Substitutions at the interface between a minibinder and a DUF4440 domain-containing protein

The binder covered a largely helical surface of its target, a DUF4440 domain-containing protein from Actinomycetota, where nonpolar side chains and glycines lay among charged residues. All structures and binding effects described here were predicted by computation, and experiments might show otherwise.

Target sequence: MSEQSVEFVEGVYGAFARGDVPAVLGAFADDIEWFEAEGMPYGGLHRGPEAVAQNVFGPIVEDVEGFAVTPEELIGSGATVAAVVRYTGTGKATGKVLDVPAVHVWDIRDGKLARFRQFIDTVKFAEVVPASVTTAA

Starting binder sequence: MTFAERLQEKLRRGERLTPSERRAVRRAIRYYKWKAPRMVNSIRNRPGLTPEEQERKVREYLREINEYVRRYEELLRS

Predicted structure:
């Protein structure tokens, strides 16, 4: 279970890195709950793959040139995977370098990602992508 | 292997797309149609590019996206 869960999540990060958003969304449960950290420009609960794509993925790629999420360590426990990741890129409006650590917690149900929780340095993120310049909300 | 390629291979093996897979394909089509005008606008406002460079990148992007949409539309007709 946990070994397969880690491999599954690694595959999802790989798909995102390739820009294969349909593969990422295809891994989501239809009723996925996506908890974006409240201090993020895209903060709050987003329900379902389409809301995540439109309110999180689209806006962050628009706001950050060369946006990438690099997994550094994945820790599996049953159907839960904690991923230590790094967000990188360049804030399009500010020109500042984005280089912040985050933790993602994924919960798997019936072979799909059913819940995502993001924990991230929102102060460092906001220095690069201030809420007043984003298109999200 | 892309999502579209994975589903195409499934069909080549004689399998059918599940209802969940068909929903994901429809979602992919909606995603690209939603994203395309936003990306075009982003390219046209990108600093450091001449208008000629911007329009070249727009054409390249739209060609790529139209191909992706076509592939997904073909999957729905299977």
């Amino acid at each position: 279970m946990s070994e397969q869960s880690v491999e599954f999540v690694e595959g999802v990060y790989g798909a995102f890195a390739r820009g294969d958003v349909p593969a990422v969304l295809g891994a989501f449960a239809d009723d996925i709950e996506w908890f974006e950290a409240e201090g993020m420009p895209y903060g709050g609960l987003h329900r379902g793959p389409e809301a995540v794509a439109q309110n999180v993925f689209g806006p962050i790629v628009e706001d950050v040139e060369g946006f990438a999420v690099t997994p550094e360590e994945l820790i599996g426990s049953g159907a839960t995977v904690a991923a230590v990741v790094r967000y990188t890129g360049t804030g399009k409006a500010t020109g500042k370098v984005l280089d912040v650590p985050a933790v993602h917690v994924w919960d798997i149900r019936d072979g799909k990602l059913a819940r995502f929780r993001q924990f991230i340095d929102t102060v460092k993120f906001a220095e690069v992508v201030p809420a007043s310049v984003t298109t999200a909300a | 292997m892309t999502f579209a390629e994975r589903l195409q291979e499934k069909l080549r093996r004689g399998e059918r797309l599940t209802p969940s897979e068909r929903r994901a394909v429809r979602r992919a089509i909606r995603y690209y149609k939603w994203k395309a005008p936003r990306m075009v606008n982003s390219i046209r406002n990108r600093p450091g590019l001449t208008p000629e460079e911007q329009e070249r990148k727009v054409r390249e992007y739209l060609r790529e996206i139209n191909e992706y949409v076509r592939r997904y539309e073909e999957l729905l007709r299977s």

The 78-residue minibinder made most of its contacts through its second helix, while its first and third helices each reached target P22. Every variant was made from the best design so far, termed the parent sequence, and compared with it.

1. The W34S substitution removed a tryptophan in the binder's second helix that lay against target Q54 and G58. The change seemed to hurt predicted binding severely and was not kept. The variant could not be placed reliably on the target. Glycine leaves the target backbone exposed, and a broad indole ring can probably cover such a patch as a small serine cannot.

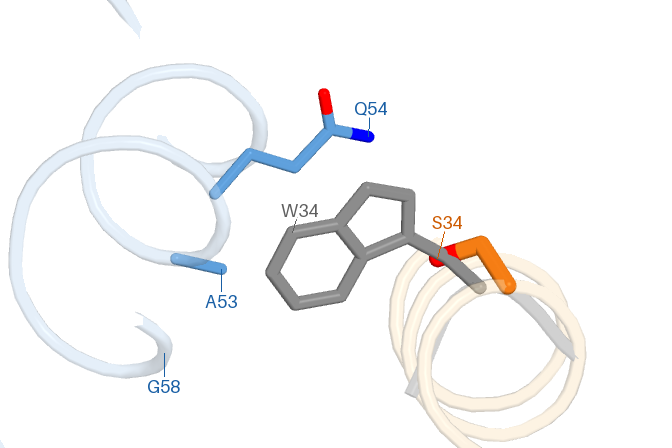
W34S laid onto the parent's pose, with the old side chain in gray, the new one in orange and target A53, Q54 and G58 in blue. Here and below, any dashes link polar atoms that lie close in one sampled model; the discussion ignores those that don't recur across predictions.

2. R38K altered the arginine one turn further along, which formed a salt bridge with target E62. Carrying R38K, the design was predicted to bind far more weakly than the parent sequence, which was retained. No dependable binding geometry emerged. Since lysine preserves the charge, arginine's longer reach or its forked hydrogen-bonding group may have mattered.

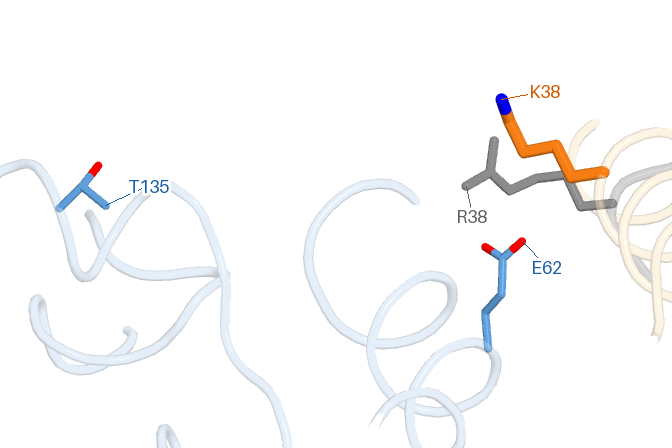
R38K shown with target E62 and T135.

3. S20Q lengthened a serine in the binder's second helix that only grazed target K112. Its computed effect was to reduce binding sharply, and it was discarded. The complex was too uncertain to interpret, and the serine's marginal contact did not explain so large a loss.

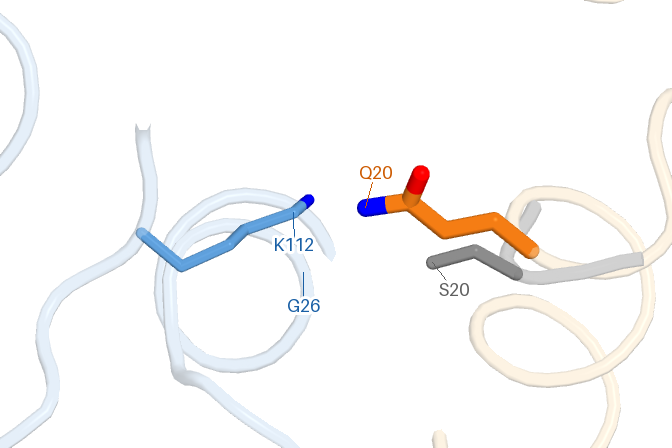
S20Q shown with target G26 and K112.

4. Y31F removed the hydroxyl from a second-helix tyrosine that rested on target V21 and A53. The change appeared to hurt modelled binding, so tyrosine stayed. The variant had no well-defined position on the target. Because the ring was preserved, the hydroxyl presumably contributed, although no hydrogen bond from it to the target had been identified.

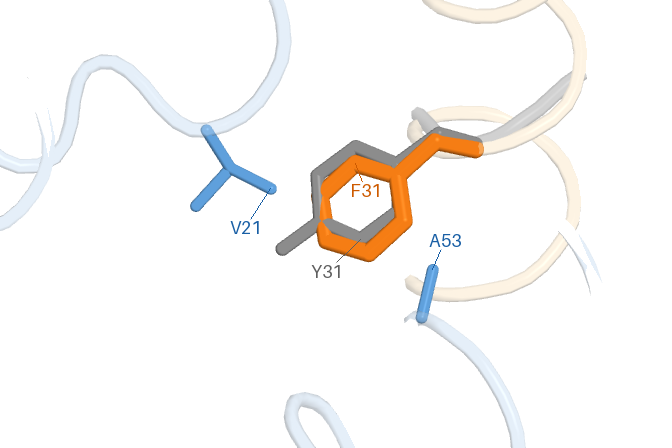
Y31F shown with target V21 and A53.

5. F3L+S20D changed two binder helices. In the first, F3 contacted target P22 and A23 and made a backbone hydrogen bond to target D20; in the second, S20 lay at the edge of target K112. This variant was expected to bind more strongly and became the parent sequence. Binder L3 kept the phenylalanine's contacts, while the new binder D20 formed a salt bridge with target K112. That charge pair was a plausible source of the gain, though neither substitution was tested alone.

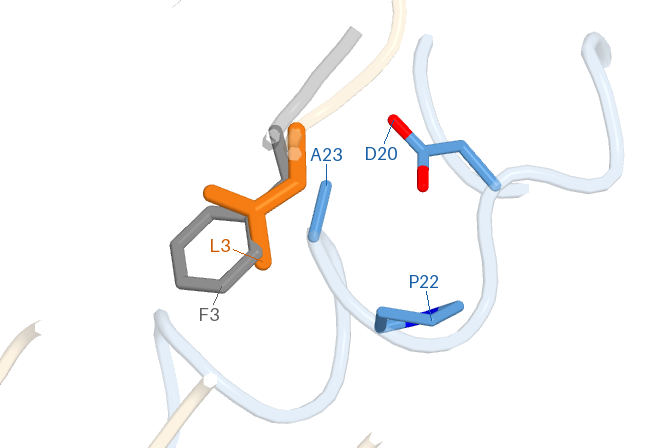
F3L shown with target D20, P22 and A23.

6. R46D reversed the charge of a binder loop residue that paired with target E65 but also sat near the positive target K92. Its predicted effect was to boost binding, and it was carried forward. The aspartate made no persistent contact with the target, suggesting that relief from repulsion outweighed the lost salt bridge.

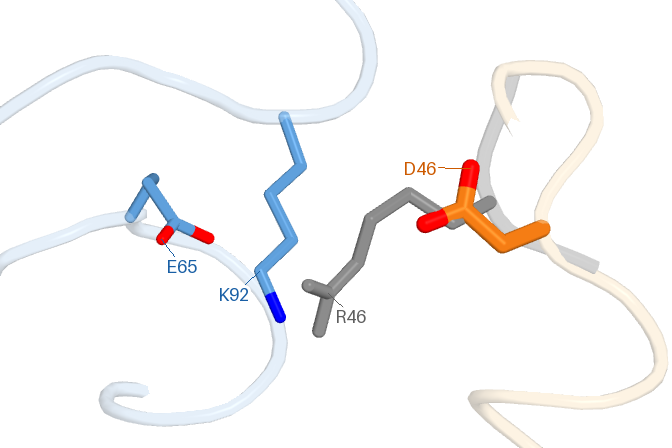
R46D shown with target E65 and K92.

7. W34S+S42R replaced the tryptophan over target Q54 and G58, together with a second-helix serine that had no stable target contact. The pair seemed to hurt computed binding greatly and was dropped. Binder S34 held no contact, binder Y31 lost its packing against target A53, and binder R42 brought positive charge near target K92. W34S had been damaging alone in the starting design, and repulsion may have added to that cost.

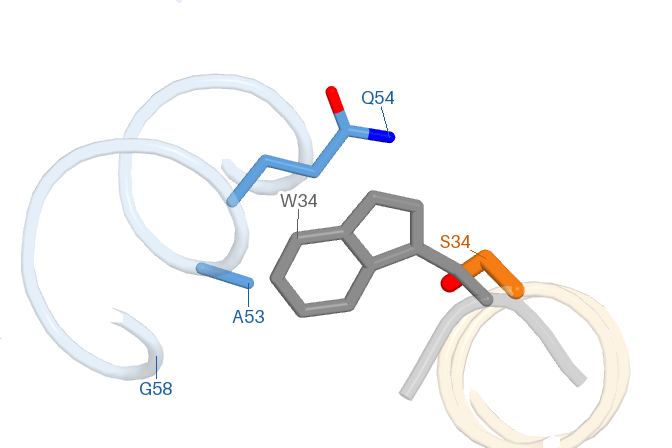
W34S shown with target A53, Q54 and G58.

8. Y72M exchanged the third-helix tyrosine that leaned on target P22. With methionine there, the design was predicted to be a much weaker binder than the parent sequence and was set aside. No trustworthy arrangement of the complex was obtained. Aromatic rings stack well against proline, and a flexible methionine probably could not supply the same flat face.

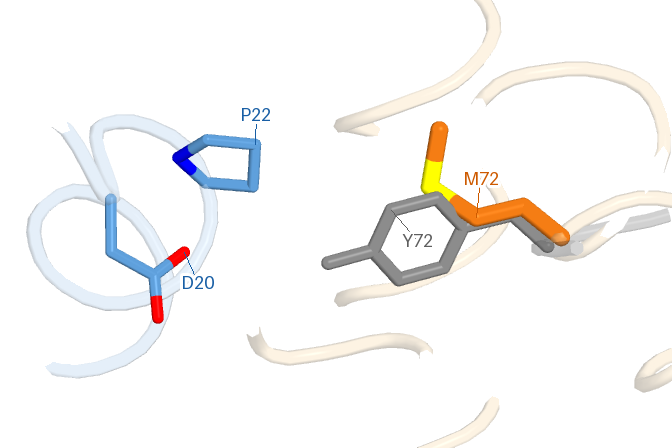
Y72M shown with target D20 and P22.

9. L3F+R27Q restored phenylalanine beside target D20, P22 and A23, and replaced a second-helix arginine that lay along target L25 and P49 while pairing with target D30. The modelled result was a steep reduction in binding, and the parent sequence stood. Binder F3 kept the leucine's contacts, and binder Q27 kept the packing without the salt bridge. Elsewhere, binder Y32 left target P22, binder R38 lost target E62, and binder R23 pressed against target D30, near the like charge of target K112. A neutral, polar glutamine may have offered neither charge pairing nor a good nonpolar surface, but its effect could not be separated from that of L3F.

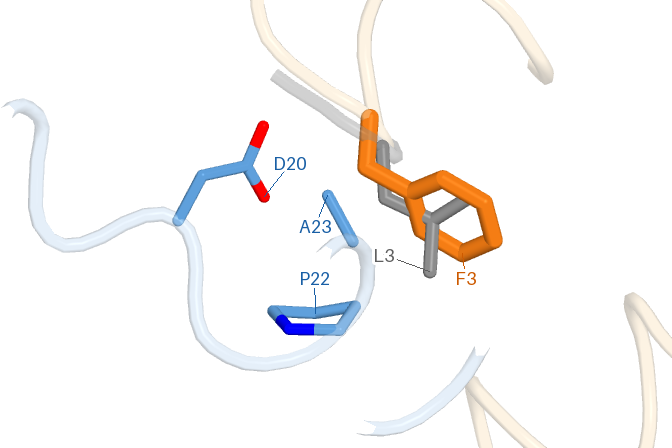
L3F shown with target D20, P22 and A23.

10. W34Q+R38N put amides in place of the tryptophan covering target Q54 and G58 and the arginine that touched and paired with target E62. The changes appeared to hurt predicted binding badly and were not adopted. The binder's placement was unresolved. Losing both the aromatic surface and the charge was a likely cause, consistent with the earlier single substitutions at these sites.

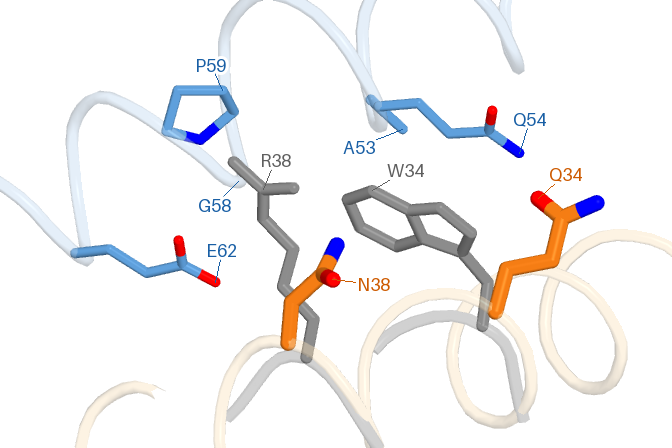
W34Q+R38N laid onto the parent's pose, with target A53, Q54, G58, P59 and E62.

11. R38S+Y72V shortened the binder's salt-bridge partner for target E62 and its aromatic contact with target P22. Carrying both, the binder was expected to be far weaker than the parent sequence, which remained in place. New contacts could not be assigned with confidence. Serine and valine were probably too short to replace those interactions, although their shares of the loss were unknown.

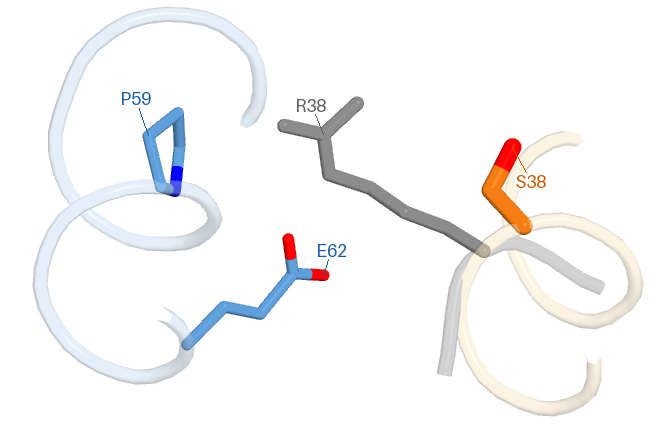
R38S laid onto the parent's pose, with target P59 and E62.

12. R27L+K35L replaced two positive residues in the binder's second helix. R27 had packed against target L25 and P49 and bridged to target D30, whereas K35 had no lasting contact. Together they boosted computed binding, giving a new parent sequence. Binder L27 retained the packing without the bridge, and binder L35 reached target V61. Binder R23 gained hydrogen bonds to the backbone of target G26 and F28, though it neared target K112. Packing was lost between binder Y32 and target P22, and between binder R38 and target E62. Better matching of nonpolar surfaces probably outweighed these costs, but neither leucine could be credited alone.

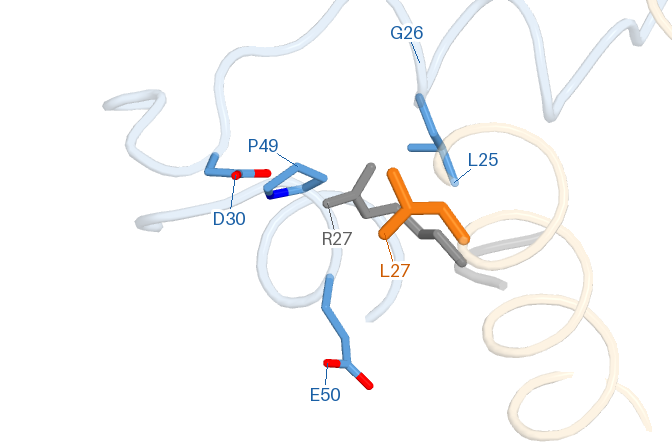
R27L shown with target L25, G26, D30, P49 and E50.

13. A28Y+R30K altered a second-helix alanine seated against target V21 and P22 and a nearby arginine paired with target E50. The combination seemed to hurt modelled binding heavily and was rejected. No reliable bound structure resulted. Tyrosine may have been too bulky for the alanine's space, and lysine may also have paired less well with the glutamate.

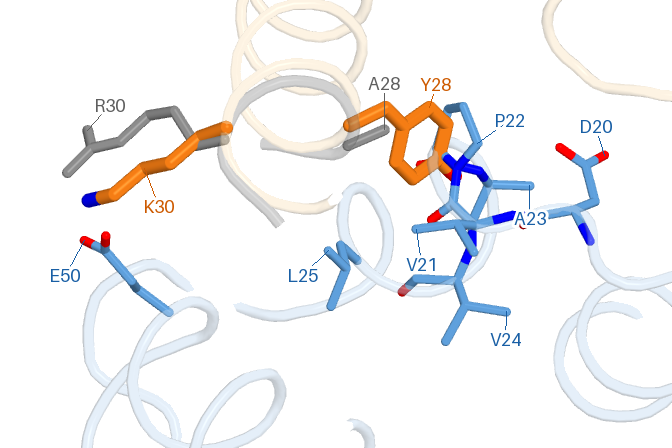
A28Y+R30K laid onto the parent's pose, with target residues including V21, P22 and E50.

14. A28G removed the binder methyl group that touched target V21 and P22. With glycine, the design was predicted to bind about as well as the parent sequence, which was kept. Binder G28 only brushed target P22, and binder A24 lost contact with it. Binder Y32, however, regained that proline and hydrogen-bonded to the backbone of target G19, perhaps compensating.

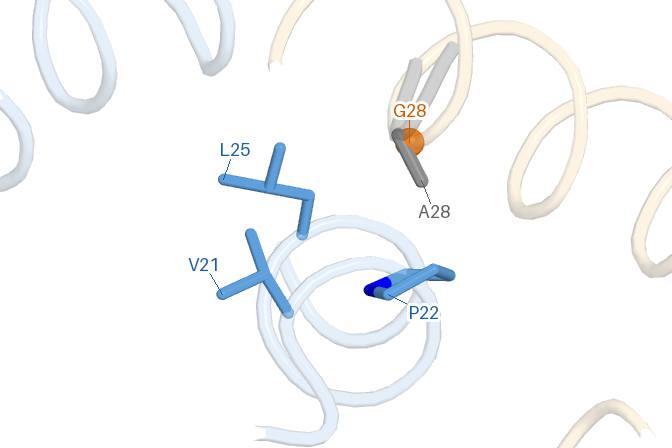
A28G shown with target V21, P22 and L25.

15. T2N+W34L changed a binder loop threonine that contacted target D20 and the tryptophan over target Q54 and G58. The net effect was to reduce predicted binding, and neither substitution was retained. Binder N2 preserved the threonine's contact, but binder L34 scarcely reached target E50 and Q54. Packing also shifted elsewhere: binder Y31, for example, traded target F57 for target L25, and binder A28 lost target V21. Leucine probably covered less of the target helix than the indole had, although T2N may have contributed.

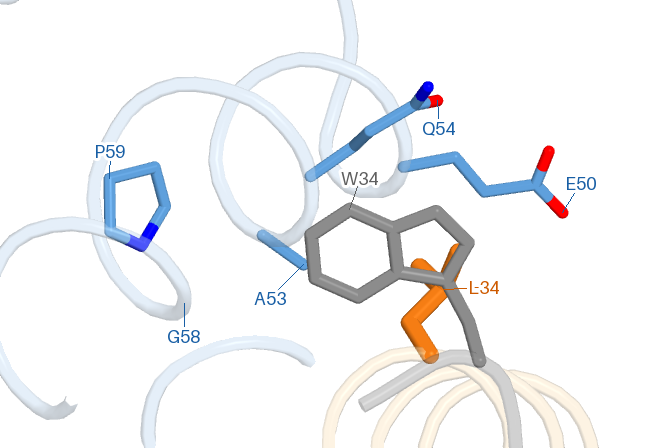
W34L shown with target E50, A53, Q54, G58 and P59.

16. E15G replaced a binder loop glutamate that had no sustained contact with the target. The change seemed to help computed binding and was kept. Glycine made no such contact either, so the interface did not explain the gain. It may have eased the turn between the first two helices.

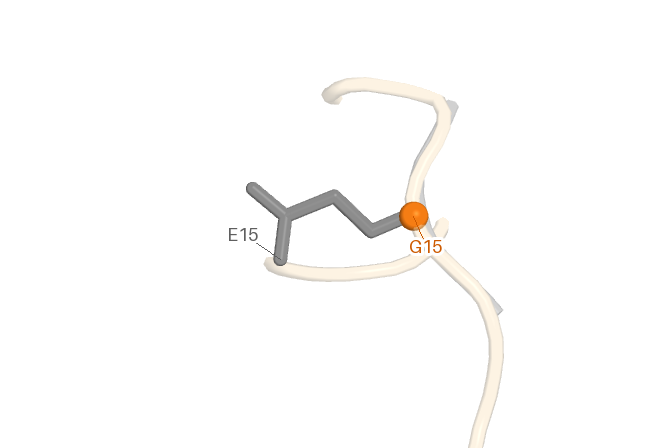
E15G, with no target residue close enough to be drawn.

The best design overall carried F3L+E15G+S20D+R27L+K35L+R46D. It was predicted to bind far better than the starting design, and its interface was modelled with confidence.

Final binder sequence: MTLAERLQEKLRRGGRLTPDERRAVRLAIRYYKWLAPRMVNSIRNDPGLTPEEQERKVREYLREINEYVRRYEELLRS

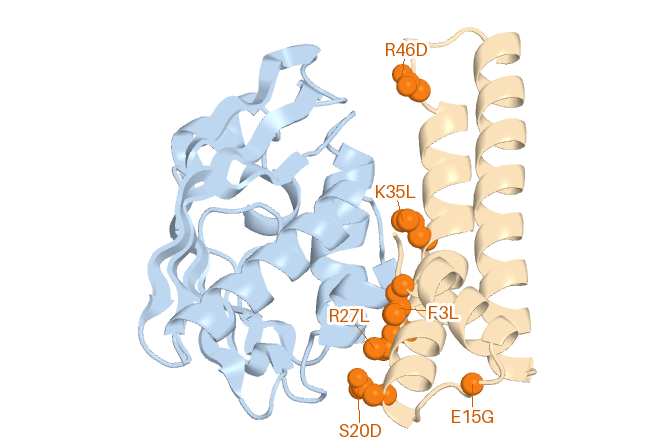
The final complex, with the target in pale blue, the binder in pale orange and the side chains that differ from the start as orange spheres.

Against this target, the predictions favored an interface built on aromatic side chains: binder W34 over target Q54 and G58, binder Y31 against target V21, A53 and F57, and binder Y72 on target P22. Around these, they favored a small residue at binder position 28, where alanine and glycine performed similarly. Leucines at binder positions 3, 27 and 35 met nonpolar patches at target P22 and A23, L25 and P49, and V61, respectively, although each had arrived alongside another substitution.

Among the charged positions, the favored design paired binder D20 with target K112, binder R23 with target D30, and binder R30 with target E50. Arginine was also preferred at binder position 38, even though its salt bridge was not evident in the final model, where binder M39 lay against target V61 and E62. Away from the interface, glycine was preferred to glutamate at binder position 15. The predictions argued against trimming the aromatic side chains or replacing binder R38 and, more tentatively, against bulk at binder position 28 or positive charge near target K92.